Exploring binder edits against a GyrI-like protein

The target is a GyrI-like domain-containing protein from an Ignavibacteriales bacterium.

Target sequence: MSQKIEIVDRDLQHTLEIRSQAAMMKMPAVIGAAFGKINNHMKEKQIACDFPPYVKYVNFSWDDAGGANKFFGYFRMLTYKWDMLIGFPVTNEQIGTGEIKSGKIEKGKYLQTLHKGPYRKVGETYKVLIAYMKENKLKAKNECLEIYLNDPDTTKQDDLETLVLIPLE

Starting minibinder sequence: MFYVRLKIKFYRADDGSRRARLYVAEDEDEEFDEDPHDTLHPSEEQADALRDAADAGDPDEISDVLQSILEDEENR

Predicted complex (target, then binder):
């Protein structure tokens, strides 16, 4: 209810990232492994890890993801493989190794809101954002970005903070 | 990302085959429906693997086996 939704301009942000695909049930393991690999790489290359990690979801349809077609079925929801870029922002452009690639968070306009609470409740935040885009006739790119502002290993579930960003066209 | 809660109850059908009832709830506070959302047809190998993974407390293996069962159902 008190969640603030805003449109912000963001500058280009360089990143190191791993591209991966996973269905819903495997996402925690895949994302966690990717964060670990990138953290180890940054440690080995003495790259400062001063920014919160992110996941960018790409190549999906907001109509499918937003439930525009409710008969889609739980099988397709559970088995759909999300295309993800999993990474860490870095101060300067970095050259990756192997599966770790140089990436970026693009300059542009974003619809943004803070999700406070457990990750399992983030769907409620997406419902609010989708309704907001429809009401305000906003056109979004087929991407979204989640930035995990605090560490789930040391933060109470109700205190977790996830910044959700949707790039606008 | 969107999250759902799953409940899976295994049983044997009258023909002796293994089956499972799948229950899905979209919201954290939503109770599972009394009727299952779907019926799954795991192979004997899949059912045994899931039992072993659950006994070992291996959430990654649980997820792997469940995904294989669900993908088989989608392709039926």
């Amino acid at each position: 209810m008190s969640q603030k939704i805003e449109i912000v301009d963001r500058d280009l942000q360089h990143t190191l990232e791993i591209r991966s695909q996973a269905a819903m049930m495997k996402m925690p393991a895949v994302i966690g492994a990717a964060f670990g690999k990138i953290n180890n790489h940054m440690k080995e290359k003495q790259i400062a890890c001063d920014f919160p990690p992110y996941v960018k979801y790409v190549n999906f349809s907001w109509d499918d993801a937003g439930g525009a077609n409710k008969f889609f079925g739980y099988f397709r929801m559970l088995t759909y493989k999300w295309d993800m870029l999993i990474g860490f922002p870095v101060t300067n452009e970095q050259i990756g190794t192997g599966e770790i690639k140089s990436g970026k968070i693009e300059k542009g306009k974003y619809l943004q809101t803070l999700h406070k609470g457990p990750y399992r409740k983030v769907g409620e935040t997406y419902k609010v954002l989708i309704a907001y885009m429809k009401e305000n006739k906003l056109k979004a790119k087929n991407e979204c970005l989640e930035i995990y502002l605090n560490d789930p290993d040391t933060t109470k579930q109700d205190d977790l903070e996830t910044l959700v960003l949707i790039p606008l066209e | 990302m969107f999250y759902v809660r799953l409940k899976i109850k295994f049983y044997r059908a009258d023909d002796g085959s293994r089956r499972a009832r799948l229950y899905v709830a979209e919201d954290e506070d939503e109770e599972f429906d009394e009727d299952p959302h779907d019926t799954l047809h795991p192979s004997e190998e899949q059912a045994d693997a899931l039992r072993d993974a659950a006994d070992a407390g291996d959430p990654d293996e649980i997820s792997d086996v469940l995904q294989s069962i669900l993908e088989d159902e989608e392709n039926r």

All structures and binding outcomes here are computed predictions, not laboratory measurements.

What does L70→S do in the binder's second helix? The starting design has no reliably modelled placement, so the leucine's contacts are unknown. The predicted effect is positive. Serine rests against target F75 and T79, where a smaller side chain may let the helix settle. This design becomes the reference, the best so far and the base for further edits.

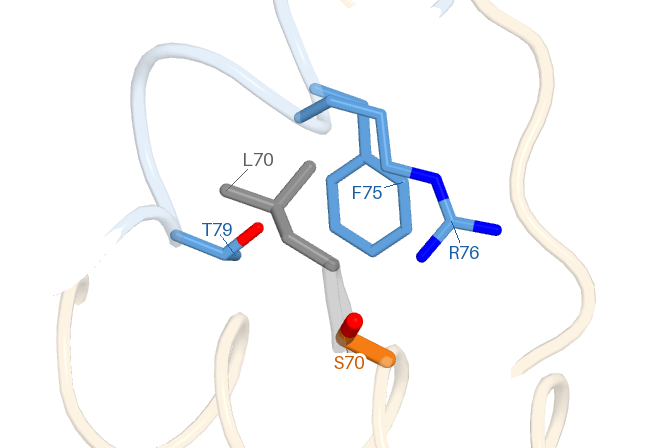
L70→S near target F75, R76 and T79, with the old binder overlaid on the new pose; old side chains are gray, new ones orange and target residues blue. Throughout, dashed lines are the polar contacts of just the one model drawn; a bond that most other predictions lack is treated as absent in the text.

How does F2→N fare, when this binder loop residue lies against target M24 and W82? It scores far below the reference. The model no longer places the binder reliably, probably because a small polar amide cannot replace a ring between nonpolar side chains.

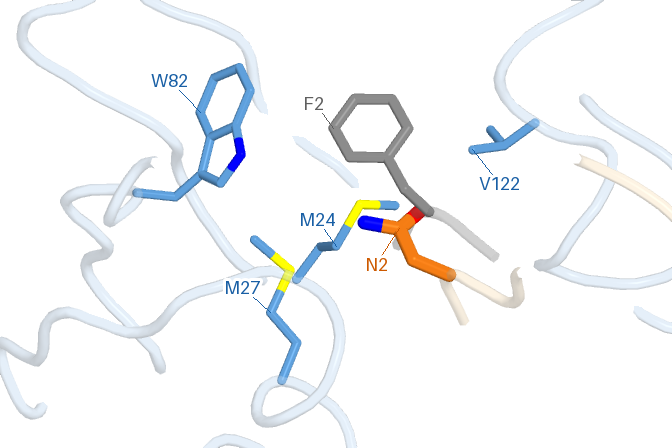
F2→N overlaid on the earlier pose, near target M24, M27, W82 and V122.

What about D60→E, where the second helix touches target K26? This is a predicted gain, and the edit joins the reference. Glutamate touches the same lysine. Its extra reach may suit that long, positive side chain, though no new contact accounts for the gain.

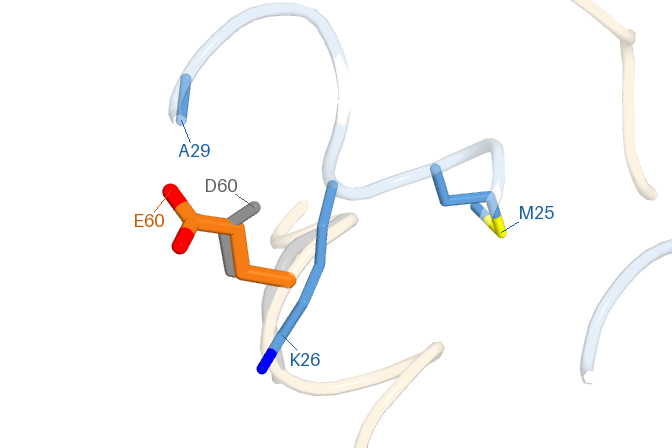
D60→E beside target M25, K26 and A29.

And the same swap in a binder loop, D27→E, where the aspartate sits near the equally negative target E124? The design is inferior by the score. The like charges remain close, and binder E28 loses its contact with target R120. The longer acid may disturb the loop without easing the repulsion.

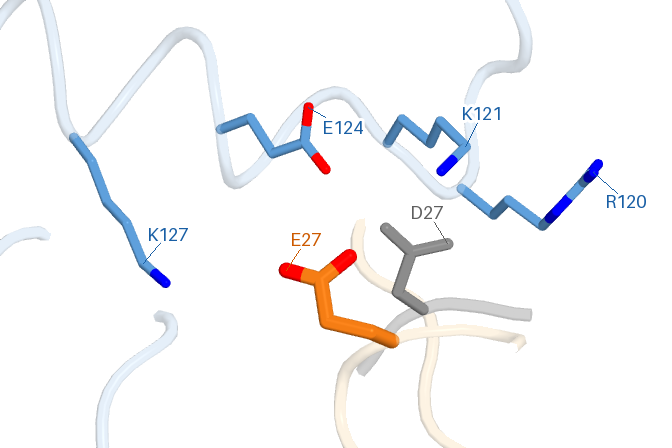
D27→E among target R120, K121, E124 and K127.

What follows from V24→L + P36→D + I69→V? Binder V24 touches target Y74, P36 has no lasting contact, and I69 meets target F75. The result is a large predicted loss, with the binder's placement uncertain. Resizing the side chains against two aromatic rings may spoil the fit, but no single edit can be blamed.

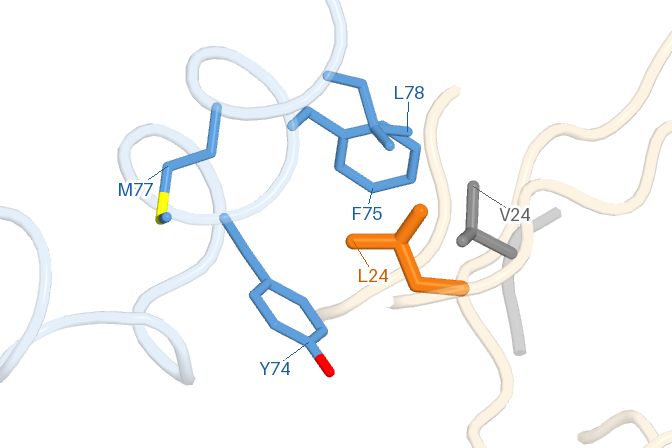
V24→L near target Y74, F75, M77 and L78.

How does the binder take E28→D + P59→S + E60→D, at residues touching target R120, M25 and K26 respectively? It scores below the reference. All keep their partners, and D28 adds a salt bridge to R120. Undoing the earlier gain at position 60 may contribute, and the new charge pair evidently does not carry the combination.

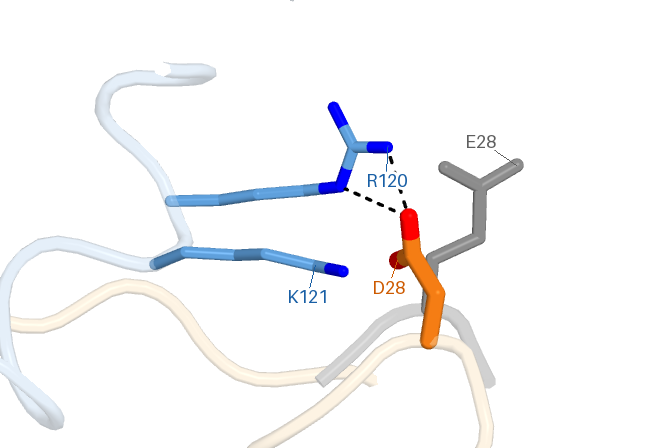
E28→D beside target R120 and K121.

What happens with D38→M + S63→I + Q67→H? Binder D38 touches target G73 and F75 and hydrogen-bonds to the backbone of Y74 and F75. Binder S63 meets target K26, while Q67 touches target T79 and hydrogen-bonds to its backbone. The predicted effect is strongly negative, and no dependable pose remains. Methionine cannot reproduce aspartate's hydrogen bonds, which is one plausible cause among these edits.

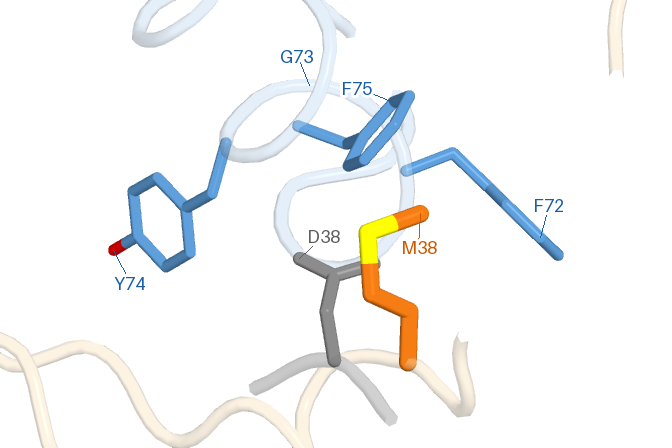
D38→M near target F72, G73, Y74 and F75.

Where does F2→R + L6→F + D27→W lead? In the reference, binder F2 contacts target M24 and Y126, L6 contacts target M25 and L78, and D27 lies near target E124. It leads to a predicted loss. R2 keeps only M24 and F6 only M25, while W27 spreads over target R120, K121 and E124.

Elsewhere, binder M1 and V4 pick up target P28 and L78, and binder E74 forms a salt bridge with target R76. However, binder P59 and L66 let go of target M25 and L78. The lost nonpolar contacts may outweigh the additions.

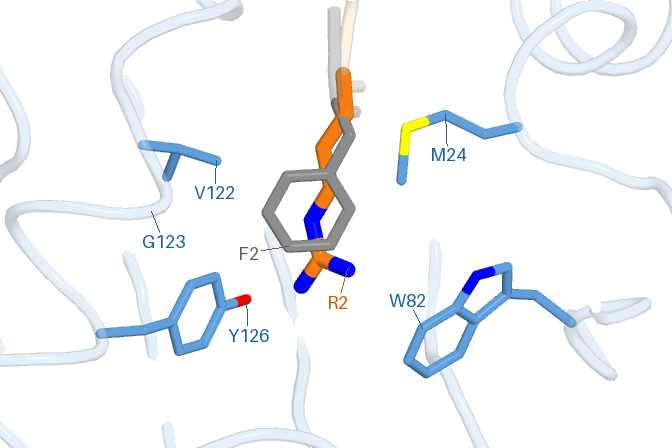
F2→R among target M24, W82, V122, G123 and Y126.

What does F2→N alone do now that the reference carries E60 and the ring touches target M24 and Y126? The design is far inferior by the score, and its placement is again unresolved. Position 2 appears to need a large nonpolar group in either background.

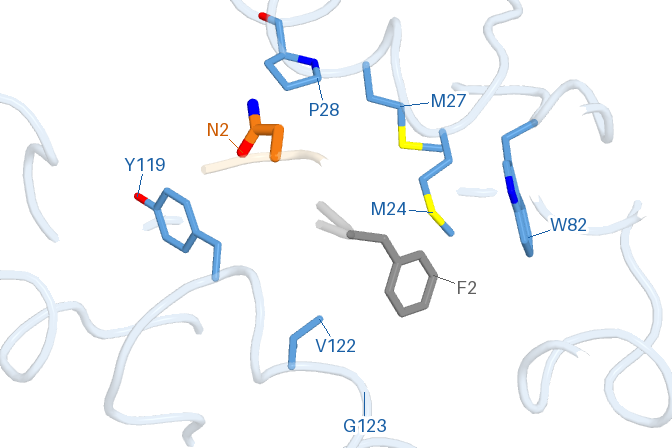
F2→N overlaid on the earlier pose, near target M24, M27, W82 and Y119.

What comes of L22→F in the binder's second strand, where leucine leans on target F75? A large predicted loss follows, with no trustworthy pose. Aromatic rings can pair well, but this one may be too bulky or rigid for the space that leucine fills.

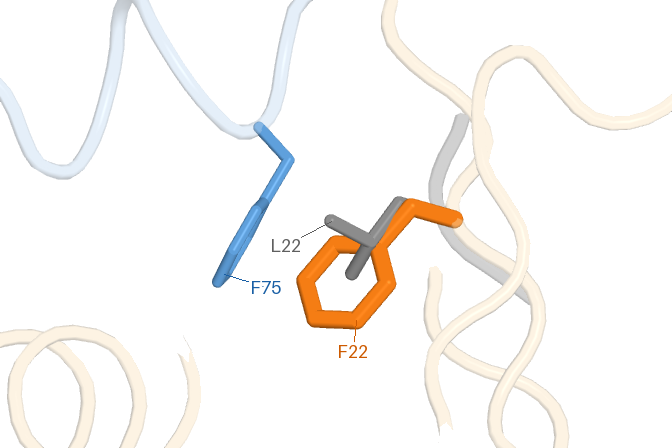
L22→F next to target F75.

How about M1→R + F2→K + E26→L? Binder M1 makes a backbone hydrogen bond to target Y57, F2 touches target M24 and Y126, and E26 contacts and hydrogen-bonds to target Y74. The design scores well below the reference and has no settled placement. Positive charges probably suit the nonpolar site poorly, and leucine cannot make glutamate's hydrogen bond, but these effects cannot be separated.

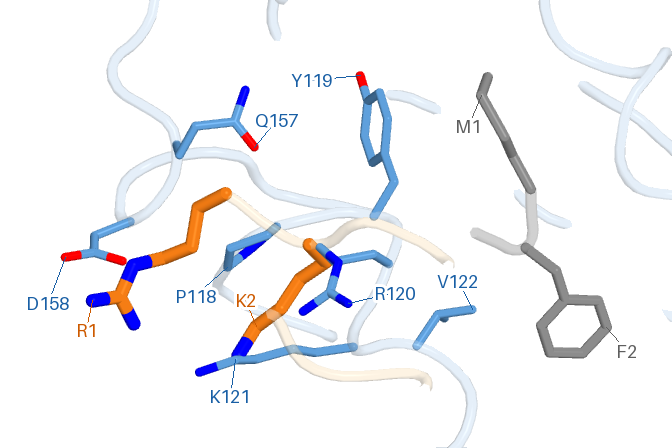
M1→R + F2→K overlaid on the earlier pose, near target Y119, R120, K121 and V122.

What is the effect of V4→W, at a binder loop position touching target M24? The predicted effect is negative. Tryptophan keeps M24 and reaches target Y74 and M77, while binder D27 gains a salt bridge to target K121. These added contacts do not explain the loss; the large ring may strain the surrounding fit.

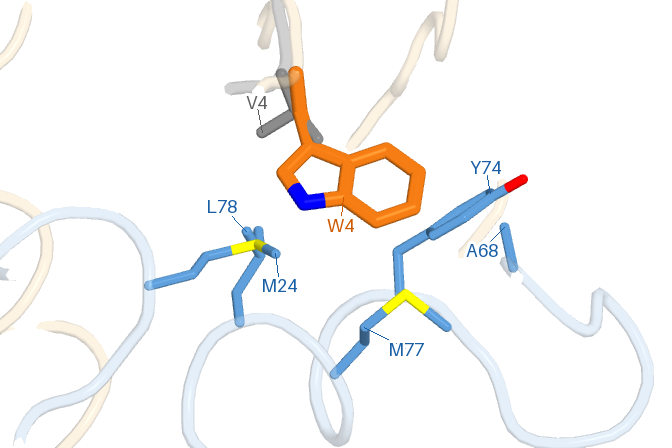
V4→W among target M24, A68, Y74, M77 and L78.

What does D64→Q do, given that this binder aspartate forms a salt bridge with target K26? It brings a large predicted loss, and the pose becomes uncertain. Glutamine is polar but neutral, so the charge pairing was probably helping to hold the helix in place.

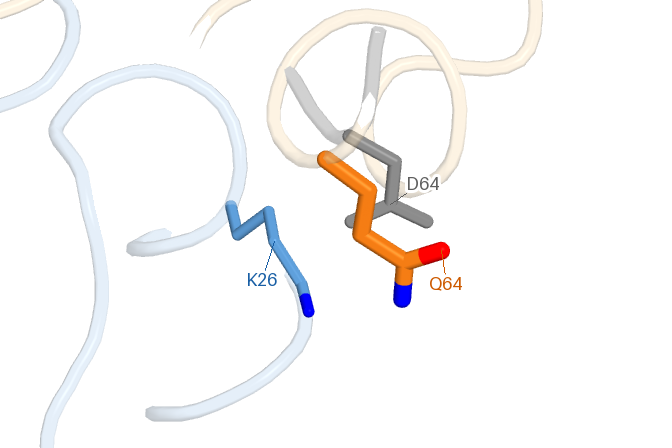
D64→Q beside target K26.

How does L66→I compare, where the binder's leucine lies against target F75 and L78? It scores far below the reference, without a reliable placement. The two side chains are the same size, but isoleucine branches closer to the backbone, which may fit both the helix and this patch less well.

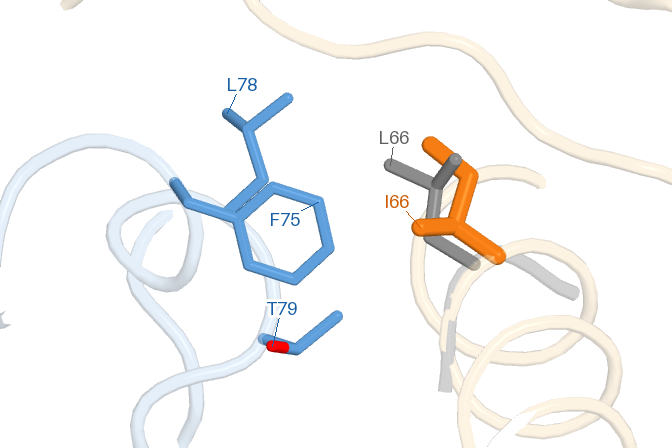
L66→I near target F75, L78 and T79.

What results from P36→D + S63→D + E73→L? Binder P36 has no stable partner, S63 touches target K26, and E73 only grazes target F75. The design is far superior by the score and becomes the reference. D36 now contacts and hydrogen-bonds to target Y74, D63 adds a salt bridge to K26, and L73 still just brushes F75.

Binder M1 also gains target P28, and F2 gains target M27 and Y57, while binder H37 loses target Y74 and S70 loses target T79. The new polar bonds may help, though no edit earns the credit alone. P36→D also appeared in an earlier losing combination, so its companions seem to matter.

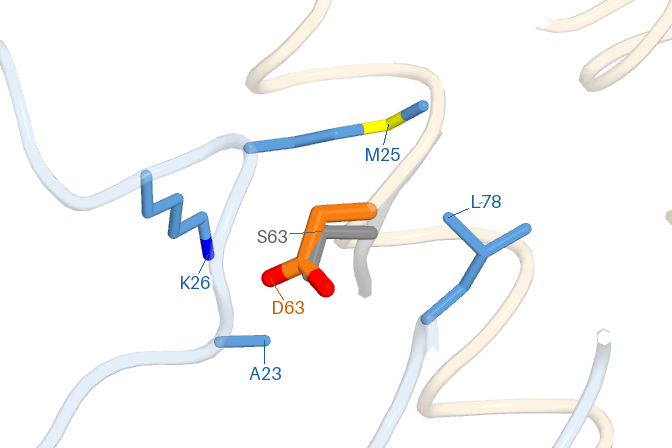
S63→D near target A23, M25, K26 and L78.

What about M1→I? The binder's methionine now lies against target M27, P28 and Y119, with backbone hydrogen bonds to target Y57 and E146. The predicted effect is strongly negative, leaving no credible pose. A slender, flexible side chain may fit here in a way that branched isoleucine cannot.

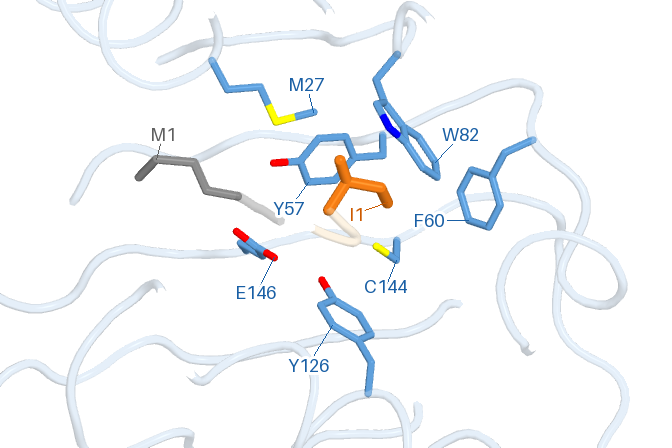
M1→I overlaid on the earlier pose, near target M27, Y57, W82 and E146.

And L73→Q, at a binder residue that only skims target F75? The design scores far below the reference. Glutamine skims the same ring, and binder L22 gains a contact with target Y74, so the contacts leave the drop unexplained. Leucine may help by stabilizing the binder's own helix or core.

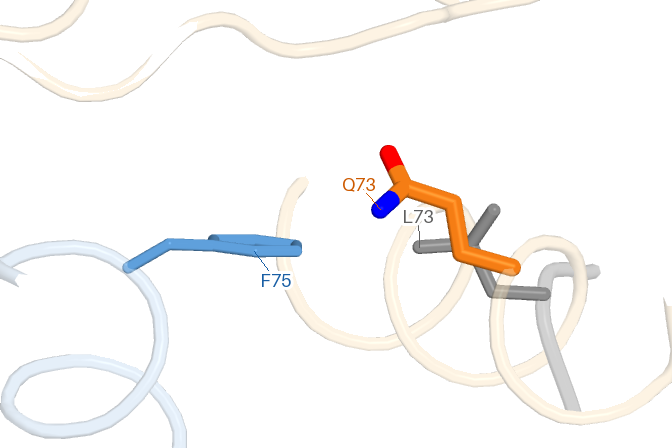
L73→Q near target F75.

The best design overall carries P36→D + D60→E + S63→D + L70→S + E73→L. It scores far above the start and has a confidently modelled interface.

Final sequence: MFYVRLKIKFYRADDGSRRARLYVAEDEDEEFDEDDHDTLHPSEEQADALRDAADAGDPEEIDDVLQSISEDLENR

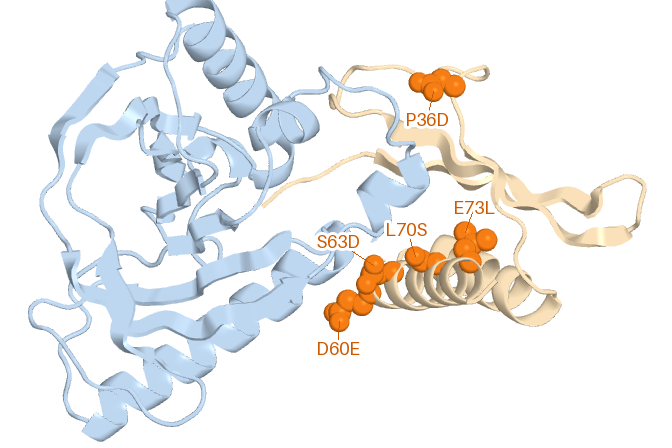
The final complex, with the target pale blue, the binder pale orange and side chains that differ from the start as orange spheres.

The predictions favor a closely fitted nonpolar tip on the binder: flexible methionine at position 1, and phenylalanine at position 2 against target M24, M27, Y57, W82 and Y126. Around target Y74, F75 and L78, they favor modest nonpolar side chains, notably binder L22 and L66, with V24 and I69 alongside. Small serine is preferred at binder position 70, and leucine over glutamine at 73.

Among polar contacts, the predictions favor acids around target K26, supplied by binder E60, D63 and D64. The best design also has hydrogen bonds from binder D36, D38 and Q67 to the target's Y74 to T79 stretch, and salt bridges from binder D27 and E28 to target K127, R120 and K121, although these bonds were not tested in isolation.

The edits to avoid, by these predictions, are polar or charged residues at binder position 2, bulky rings at 4 or 22, isoleucine at 1 or 66, a longer acid at 27, and removal of the charge at 64.